The target was a RiboL-PSP-HEPN domain-containing protein from Gammaproteobacteria.

Target sequence: MIEEPDWKKGSIHSAVPVEVRALIGSIVIFQGSIEFELRGCISDLLKIDKDTVLILTSEQSYKQLMSLLSSLMIKELGTQNQLYKEFAFAAGKLDEFEAFRNKVAHSHWSHSLEDMSLQERAARHKSTSKRKQGLKVSVEEIGADQLTLEWRKAFFYLGELFSRVRKVAAGHSS

Starting minibinder: MLTDEEQKKKFQAAFKKANRLLKKRGYSAEDRAEILEEAFGPLLNSKNKPLRDAAKELKEELKEEVKS

Here is the predicted structure of the unmutated complex.
Amino acid sequence: MIEEPDWKKGSIHSAVPVEVRALIGSIVIFQGSIEFELRGCISDLLKIDKDTVLILTSEQSYKQLMSLLSSLMIKELGTQNQLYKEFAFAAGKLDEFEAFRNKVAHSHWSHSLEDMSLQERAARHKSTSKRKQGLKVSVEEIGADQLTLEWRKAFFYLGELFSRVRKVAAGHSS
Amino acid sequence: MLTDEEQKKKFQAAFKKANRLLKKRGYSAEDRAEILEEAFGPLLNSKNKPLRDAAKELKEELKEEVKS
Repeated sequence: MIEEPDWKKGSIHSAVPVEVRALIGSIVIFQGSIEFELRGCISDLLKIDKDTVLILTSEQSYKQLMSLLSSLMIKELGTQNQLYKEFAFAAGKLDEFEAFRNKVAHSHWSHSLEDMSLQERAARHKSTSKRKQGLKVSVEEIGADQLTLEWRKAFFYLGELFSRVRKVAAGHSS
Repeated sequence: MLTDEEQKKKFQAAFKKANRLLKKRGYSAEDRAEILEEAFGPLLNSKNKPLRDAAKELKEELKEEVKS
């Protein structure tokens, strides 16, 4: 018989410094906010209430949401319009952030291998299998500064993307 | 909490509302089908059977609407 401990007692143990863990968490959380805002953008462009859009897009990934939003912007503006080009540039930056978030969320993490005492750095470990090179294991040192920068870039470009969508949506006030 | 039938009806109601609102805004049947199929397309392969069934039924309804 398994006797369970008191789940309210104890501490969280990790080789990853708390500052880095907090930033990784912030990146994962922010991607959810991006996806929520993309649904809001779709709602604004189509003039369909947010709850209805949430139901209709309930199983869409980030890529699928952005694809739909981009399709709507192209229908309204065409690909040669400067406002569309600015939207597309911001969307590309958010695509880069999603790729970074995915990398961060699906890695093995440890303390920094350069200096185990550092509280603002950690090591990300990845194993890949390549047909011509066989199994490859790589390690990347990642600091709190890099994680913060990625978050701030995503926040900025989400704002830029939203601004362009709102301009188009305002032009279709009916 | 929601039964399979309730989930299916909830999705179908959202779809019908979206289609009605798009029609009111002047989207052609072809454009409405394109937009709505892009939105629900992933559900055609959903592991959630009631949503998968709803998506399949609505896709057929869109085909009939485009024909008319």

All structures and outcomes described here came from computation, and none was measured experimentally.

## Trial 1: E38L

The E38L variant was predicted to bind about as strongly as the starting design, which remained the baseline. In the binder's second helix, Glu38 had formed hydrogen bonds with target Gln60, Ser67, Ser71 and the backbone of Leu68. Leucine kept only the packing against Leu68. Elsewhere, binder Pro42 lost contact with target Gln60, while binder Leu51 reached target Glu59. Nonpolar packing may have offset the missing hydrogen bonds, since leucine is easier to remove from water than glutamate.

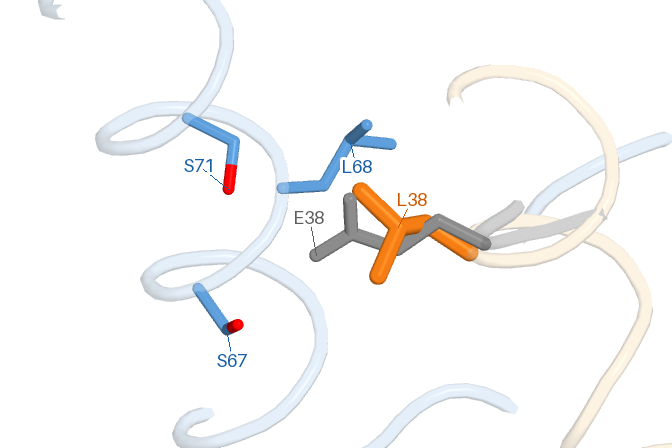
E38L, with the old side chain in gray, the new one in orange, and target Ser67, Leu68 and Ser71 in blue. These views use one predicted model apiece and draw its polar contacts as dashes; the description keeps to bonds found in a majority of the models.

## Trial 2: L21D+R25S+Y27I

In the computational screen, L21D+R25S+Y27I greatly weakened predicted binding. In the binder's first helix, Leu21 had rested against target Ile48, whereas aspartate put a negative charge near target Asp49. Binder Arg25 had hydrogen-bonded to the target backbone at Leu45 and Leu46 and lain along Lys47, which serine only grazed. In the following loop, isoleucine lost the marginal contacts of binder Tyr27, and farther along, Glu38 lost its bond to target Leu68. Charge repulsion and lost packing were plausible causes, but no substitution could be singled out.

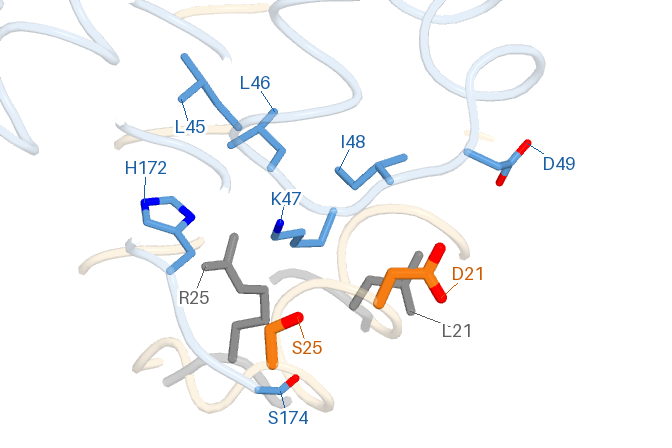
R25S and L21D beside the target stretch from Leu45 to Asp49.

## Trial 3: A18G+L22M+L43F

Modelled binding deteriorated sharply after A18G+L22M+L43F. In the baseline's first helix, Ala18 had lightly touched target Ile48, Thr52 and Leu56, and binder Leu22 had sat against target Leu46 and Ile48. Leu43, in the second helix, had contacted target Glu59. The variant could not be placed reliably on the target, so there were no new contacts to explain the loss.

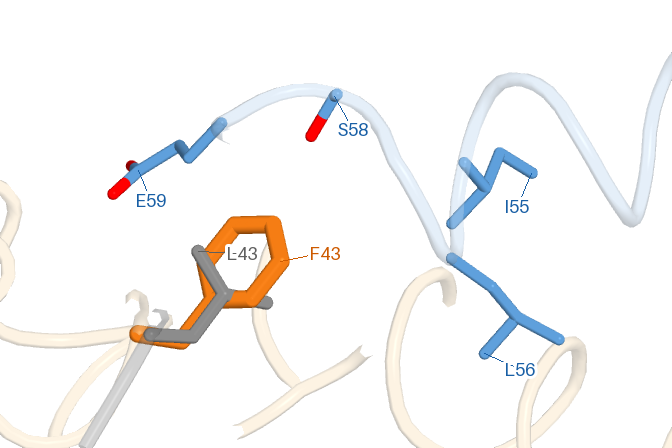
L43F with target Ile55, Leu56, Ser58 and Glu59.

## Trial 4: P50L

As a result of P50L, predicted affinity increased, and the variant became the baseline. Neither proline nor leucine at this position in the binder's third helix made a lasting contact with the target. Binder Pro42 gained packing against target Glu59, while binder Phe11 lost its contact with target Ile55. The benefit was probably indirect: leucine generally suits a helix better than proline and may have steadied the fold.

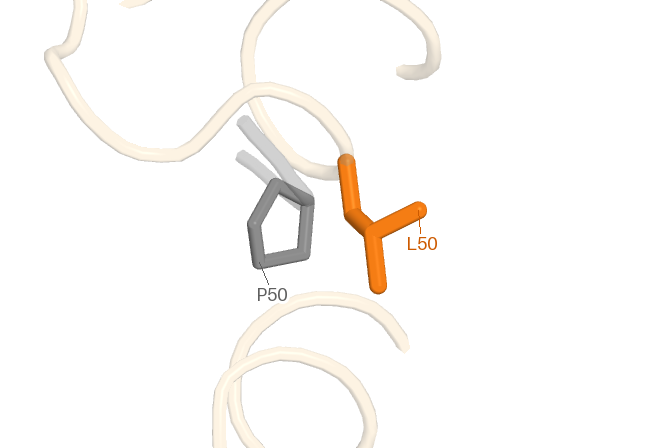
P50L, with no target residue near enough to be drawn.

## Trial 5: K10L

The computed change in binding for K10L was a decrease. Lys10, in the binder's first helix, only brushed target Ile55 in this baseline, and leucine did the same, so the contacts did not explain the result. A charged side chain may have been better suited to the edge of the interface.

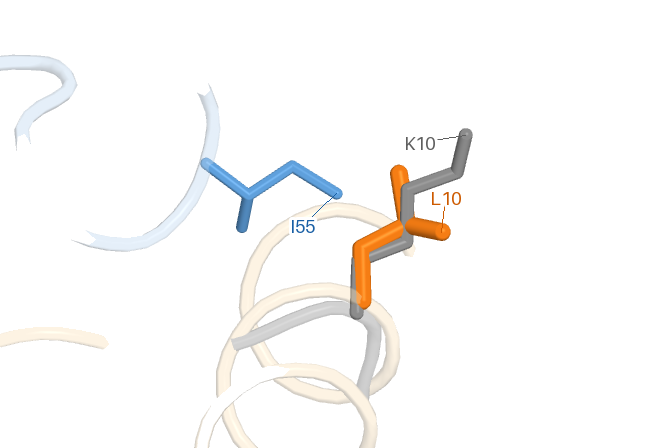
K10L next to target Ile55.

## Trial 6: R25Q

The R25Q variant's engagement with the target was expected to weaken. In this baseline, binder Arg25 lay against target Lys47 and hydrogen-bonded to its backbone. Glutamine preserved the packing but bonded to the backbone of target Leu46 instead. The shorter, neutral side chain may have offered a poorer replacement for the bond that arginine made here.

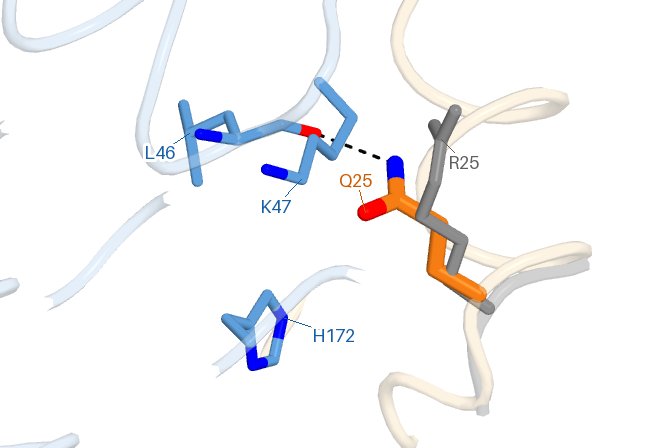
R25Q with target Leu46, Lys47 and His172.

## Trial 7: L43G

In the predictions, the L43G variant seemed to bind far less strongly than the baseline. Binder Leu43 had leaned against target Glu59, and glycine made no persistent contact. Besides removing the side chain, glycine makes a backbone more flexible, which could have loosened this part of the second helix.

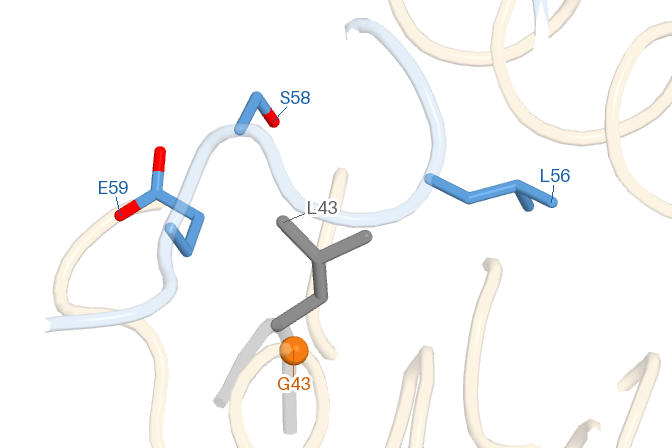
L43G near target Leu56, Ser58 and Glu59.

## Trial 8: K10I

The screen predicted that K10I would weaken binding severely. Isoleucine settled against target Ile55, which binder Lys10 had only skimmed, so the contacts offered no explanation for the loss. Together with K10L, the result suggested that lysine's charge or solubility mattered more here than hydrophobic contact. Isoleucine's branching near the backbone may have added a cost within the helix.

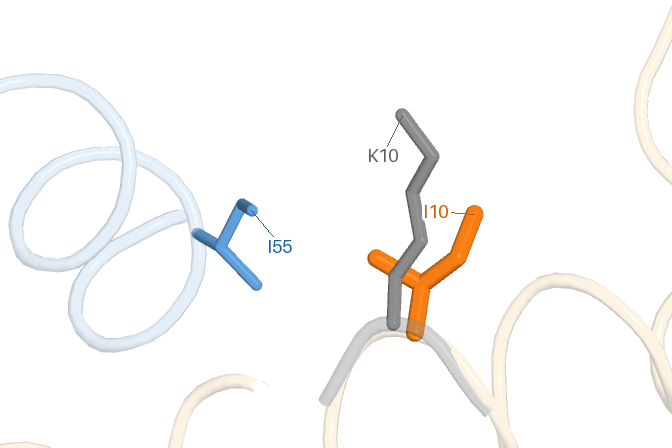
K10I beside target Ile55.

## Trial 9: G41S

Predicted binding improved after G41S, which joined P50L in the baseline. Neither glycine nor serine at this position in the binder's second helix touched the target consistently, so no direct contact accounted for the gain. Serine restricts the backbone more than glycine and may have helped hold the neighbouring interface residues in place.

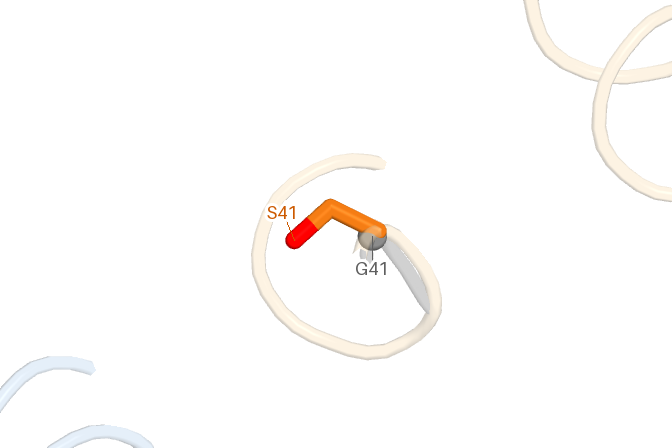
G41S, with no target residue within drawing distance.

## Trial 10: F11I+K17E+E38Q

With F11I+K17E+E38Q, computed affinity fell steeply. In the binder's first helix, Ile11 contacted target Ile55, whereas Phe11 had contacted target Leu56. Reversing the charge of binder Lys17 removed its salt bridge to target Asp49. Binder Gln38 kept most of glutamate's interactions but lost the hydrogen bond to the backbone of target Leu68. Since position 38 had earlier tolerated leucine, the first-helix substitutions were the likelier causes, although neither was tested alone.

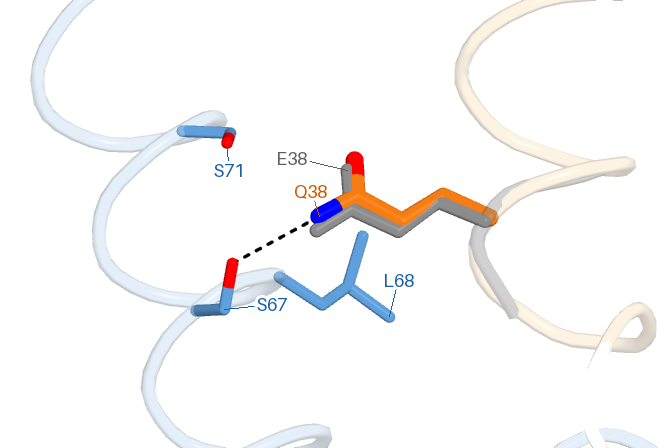
E38Q with target Ser67, Leu68 and Ser71.

## Trial 11: R25Q

For R25Q, now made on the baseline carrying G41S, the calculations showed essentially no change in binding, and arginine was retained. Binder Arg25 still lay along target Lys47 but no longer hydrogen-bonded to the target backbone. Glutamine kept that packing and again bonded to the backbone of target Leu46. The contrast with trial 6 may have arisen because arginine now had no hydrogen bond to give up.

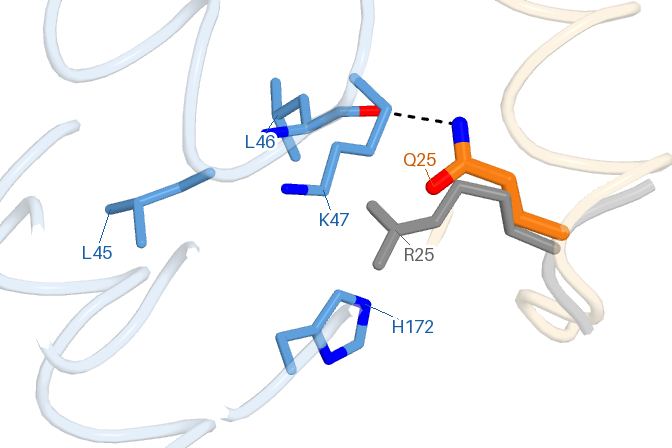
R25Q alongside target Leu45, Leu46, Lys47 and His172.

## Trial 12: L43A

The L43A variant's modelled engagement with the target remained about steady, and the baseline was kept. Alanine scarcely reached target Glu59, but binder Ser46 and Leu51 gained packing against that residue. Binder Phe11, meanwhile, lost contact with target Leu56. Leucine's bulk therefore appeared dispensable, and the earlier loss with glycine may have reflected a need for a helix-forming residue with at least a small side chain.

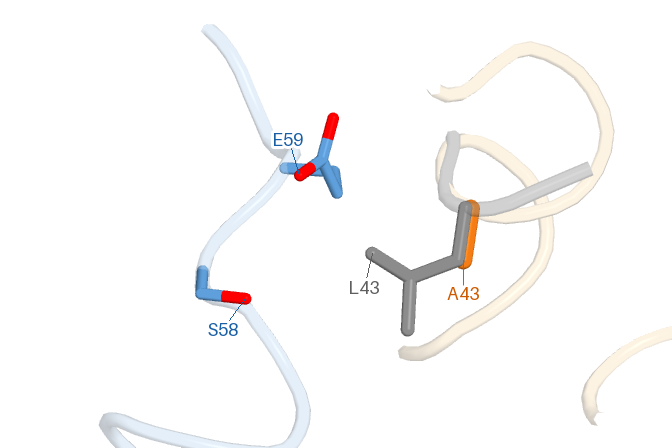
L43A near target Ser58 and Glu59.

## Trial 13: A39V

The A39V variant was predicted to bind much less strongly than the baseline. In the binder's second helix, valine kept alanine's backbone hydrogen bond to target Gln60 and added contact with target Leu56. However, binder Glu38 lost its hydrogen bonds to target Ser67 and Leu68, and binder Pro42 parted from target Glu59. The larger, branched side chain probably displaced its neighbours in a closely fitted region.

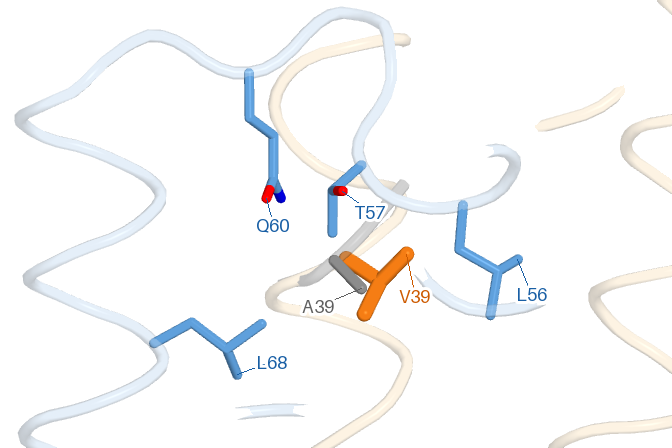
A39V among target Leu56, Thr57, Gln60 and Leu68.

## Trial 14: P42F

In the screen, P42F caused a large drop in predicted binding. Pro42, in the binder's second helix, had fitted against target Glu59 and Gln60, while phenylalanine contacted only Glu59. The aromatic ring may have been too bulky to let the helix approach Gln60 as closely.

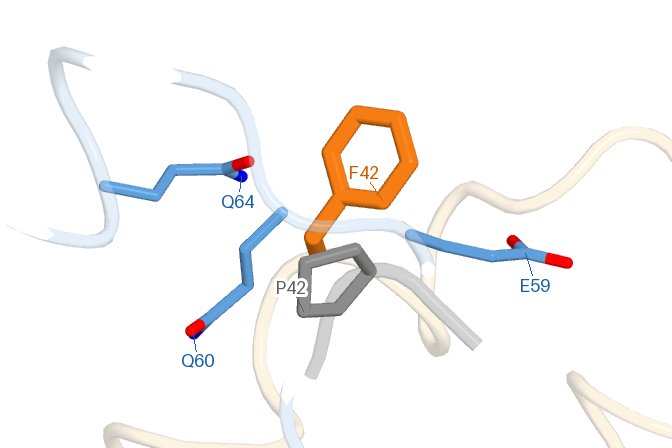
P42F with target Glu59, Gln60 and Gln64.

## Trial 15: P42G+L43A+L58F

Modelled binding improved after P42G+L43A+L58F, and all three substitutions were carried forward. Binder Gly42 exchanged proline's packing for a backbone hydrogen bond to target Gln60, and binder Ala43 maintained contact with target Glu59. Phe58, in the binder's third helix, made no stable target contact, like the leucine before it.

Nearby, binder Ala39 and Phe40 came to rest against target Leu56, and binder Ser41 gained a backbone hydrogen bond to target Gln60. The smaller side chains may have let the second helix sit closer. L43A alone had been neutral, but the contributions within this combination could not be separated.

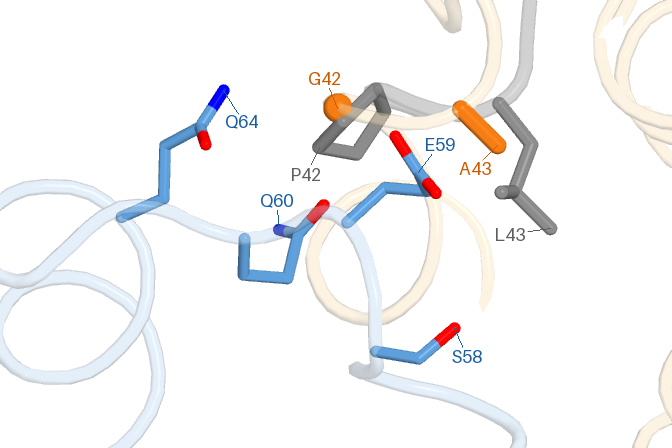
P42G and L43A beside target Ser58, Glu59, Gln60 and Gln64.

## The resulting design

The best design carried G41S+P42G+L43A+P50L+L58F. It was predicted to bind far better than the starting design, and its interface was modelled with confidence.

Final sequence: MLTDEEQKKKFQAAFKKANRLLKKRGYSAEDRAEILEEAFSGALNSKNKLLRDAAKEFKEELKEEVKS

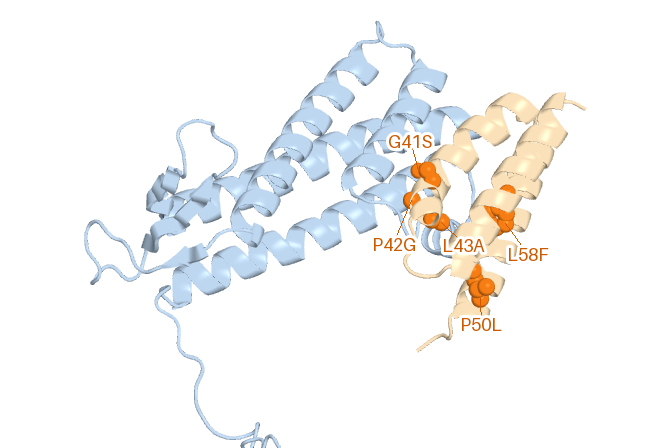
The whole final complex, with the target in pale blue, the binder in pale orange and the side chains that differ from the start as orange spheres.

## What the predictions favored

The favored binder covered the target's hydrophobic residues with nonpolar side chains. Binder Phe11, Ala14, Ala39 and Phe40 met the target's Ile55 and Leu56 patch, while binder Leu21, Leu22 and Ile35 met the surface formed by target Leu46, Ile48 and Leu72. Complementary charges accompanied this packing, with binder Lys17 opposite target Asp49, and binder Asp31 and Glu34 opposite target Lys75. Several of these positions were never varied, so their roles rested on the modelled contacts alone.

Near target Glu59 and Gln60, the predictions favored small binder residues: alanine at 39 and 43, serine at 41 and, in combination, glycine at 42, with backbone hydrogen bonds to Gln60. Binder Glu38 bonded to target Ser67 and Ser71, although leucine did about as well there, and arginine at 25 matched or surpassed glutamine. Away from the interface, leucine was preferred to proline at 50.

The predictions disfavored leucine or isoleucine at binder position 10, bulkier side chains at 39 and 42, and glycine at 43. Acidic residues facing target Asp49 also appeared best avoided, though they were tried only alongside other substitutions.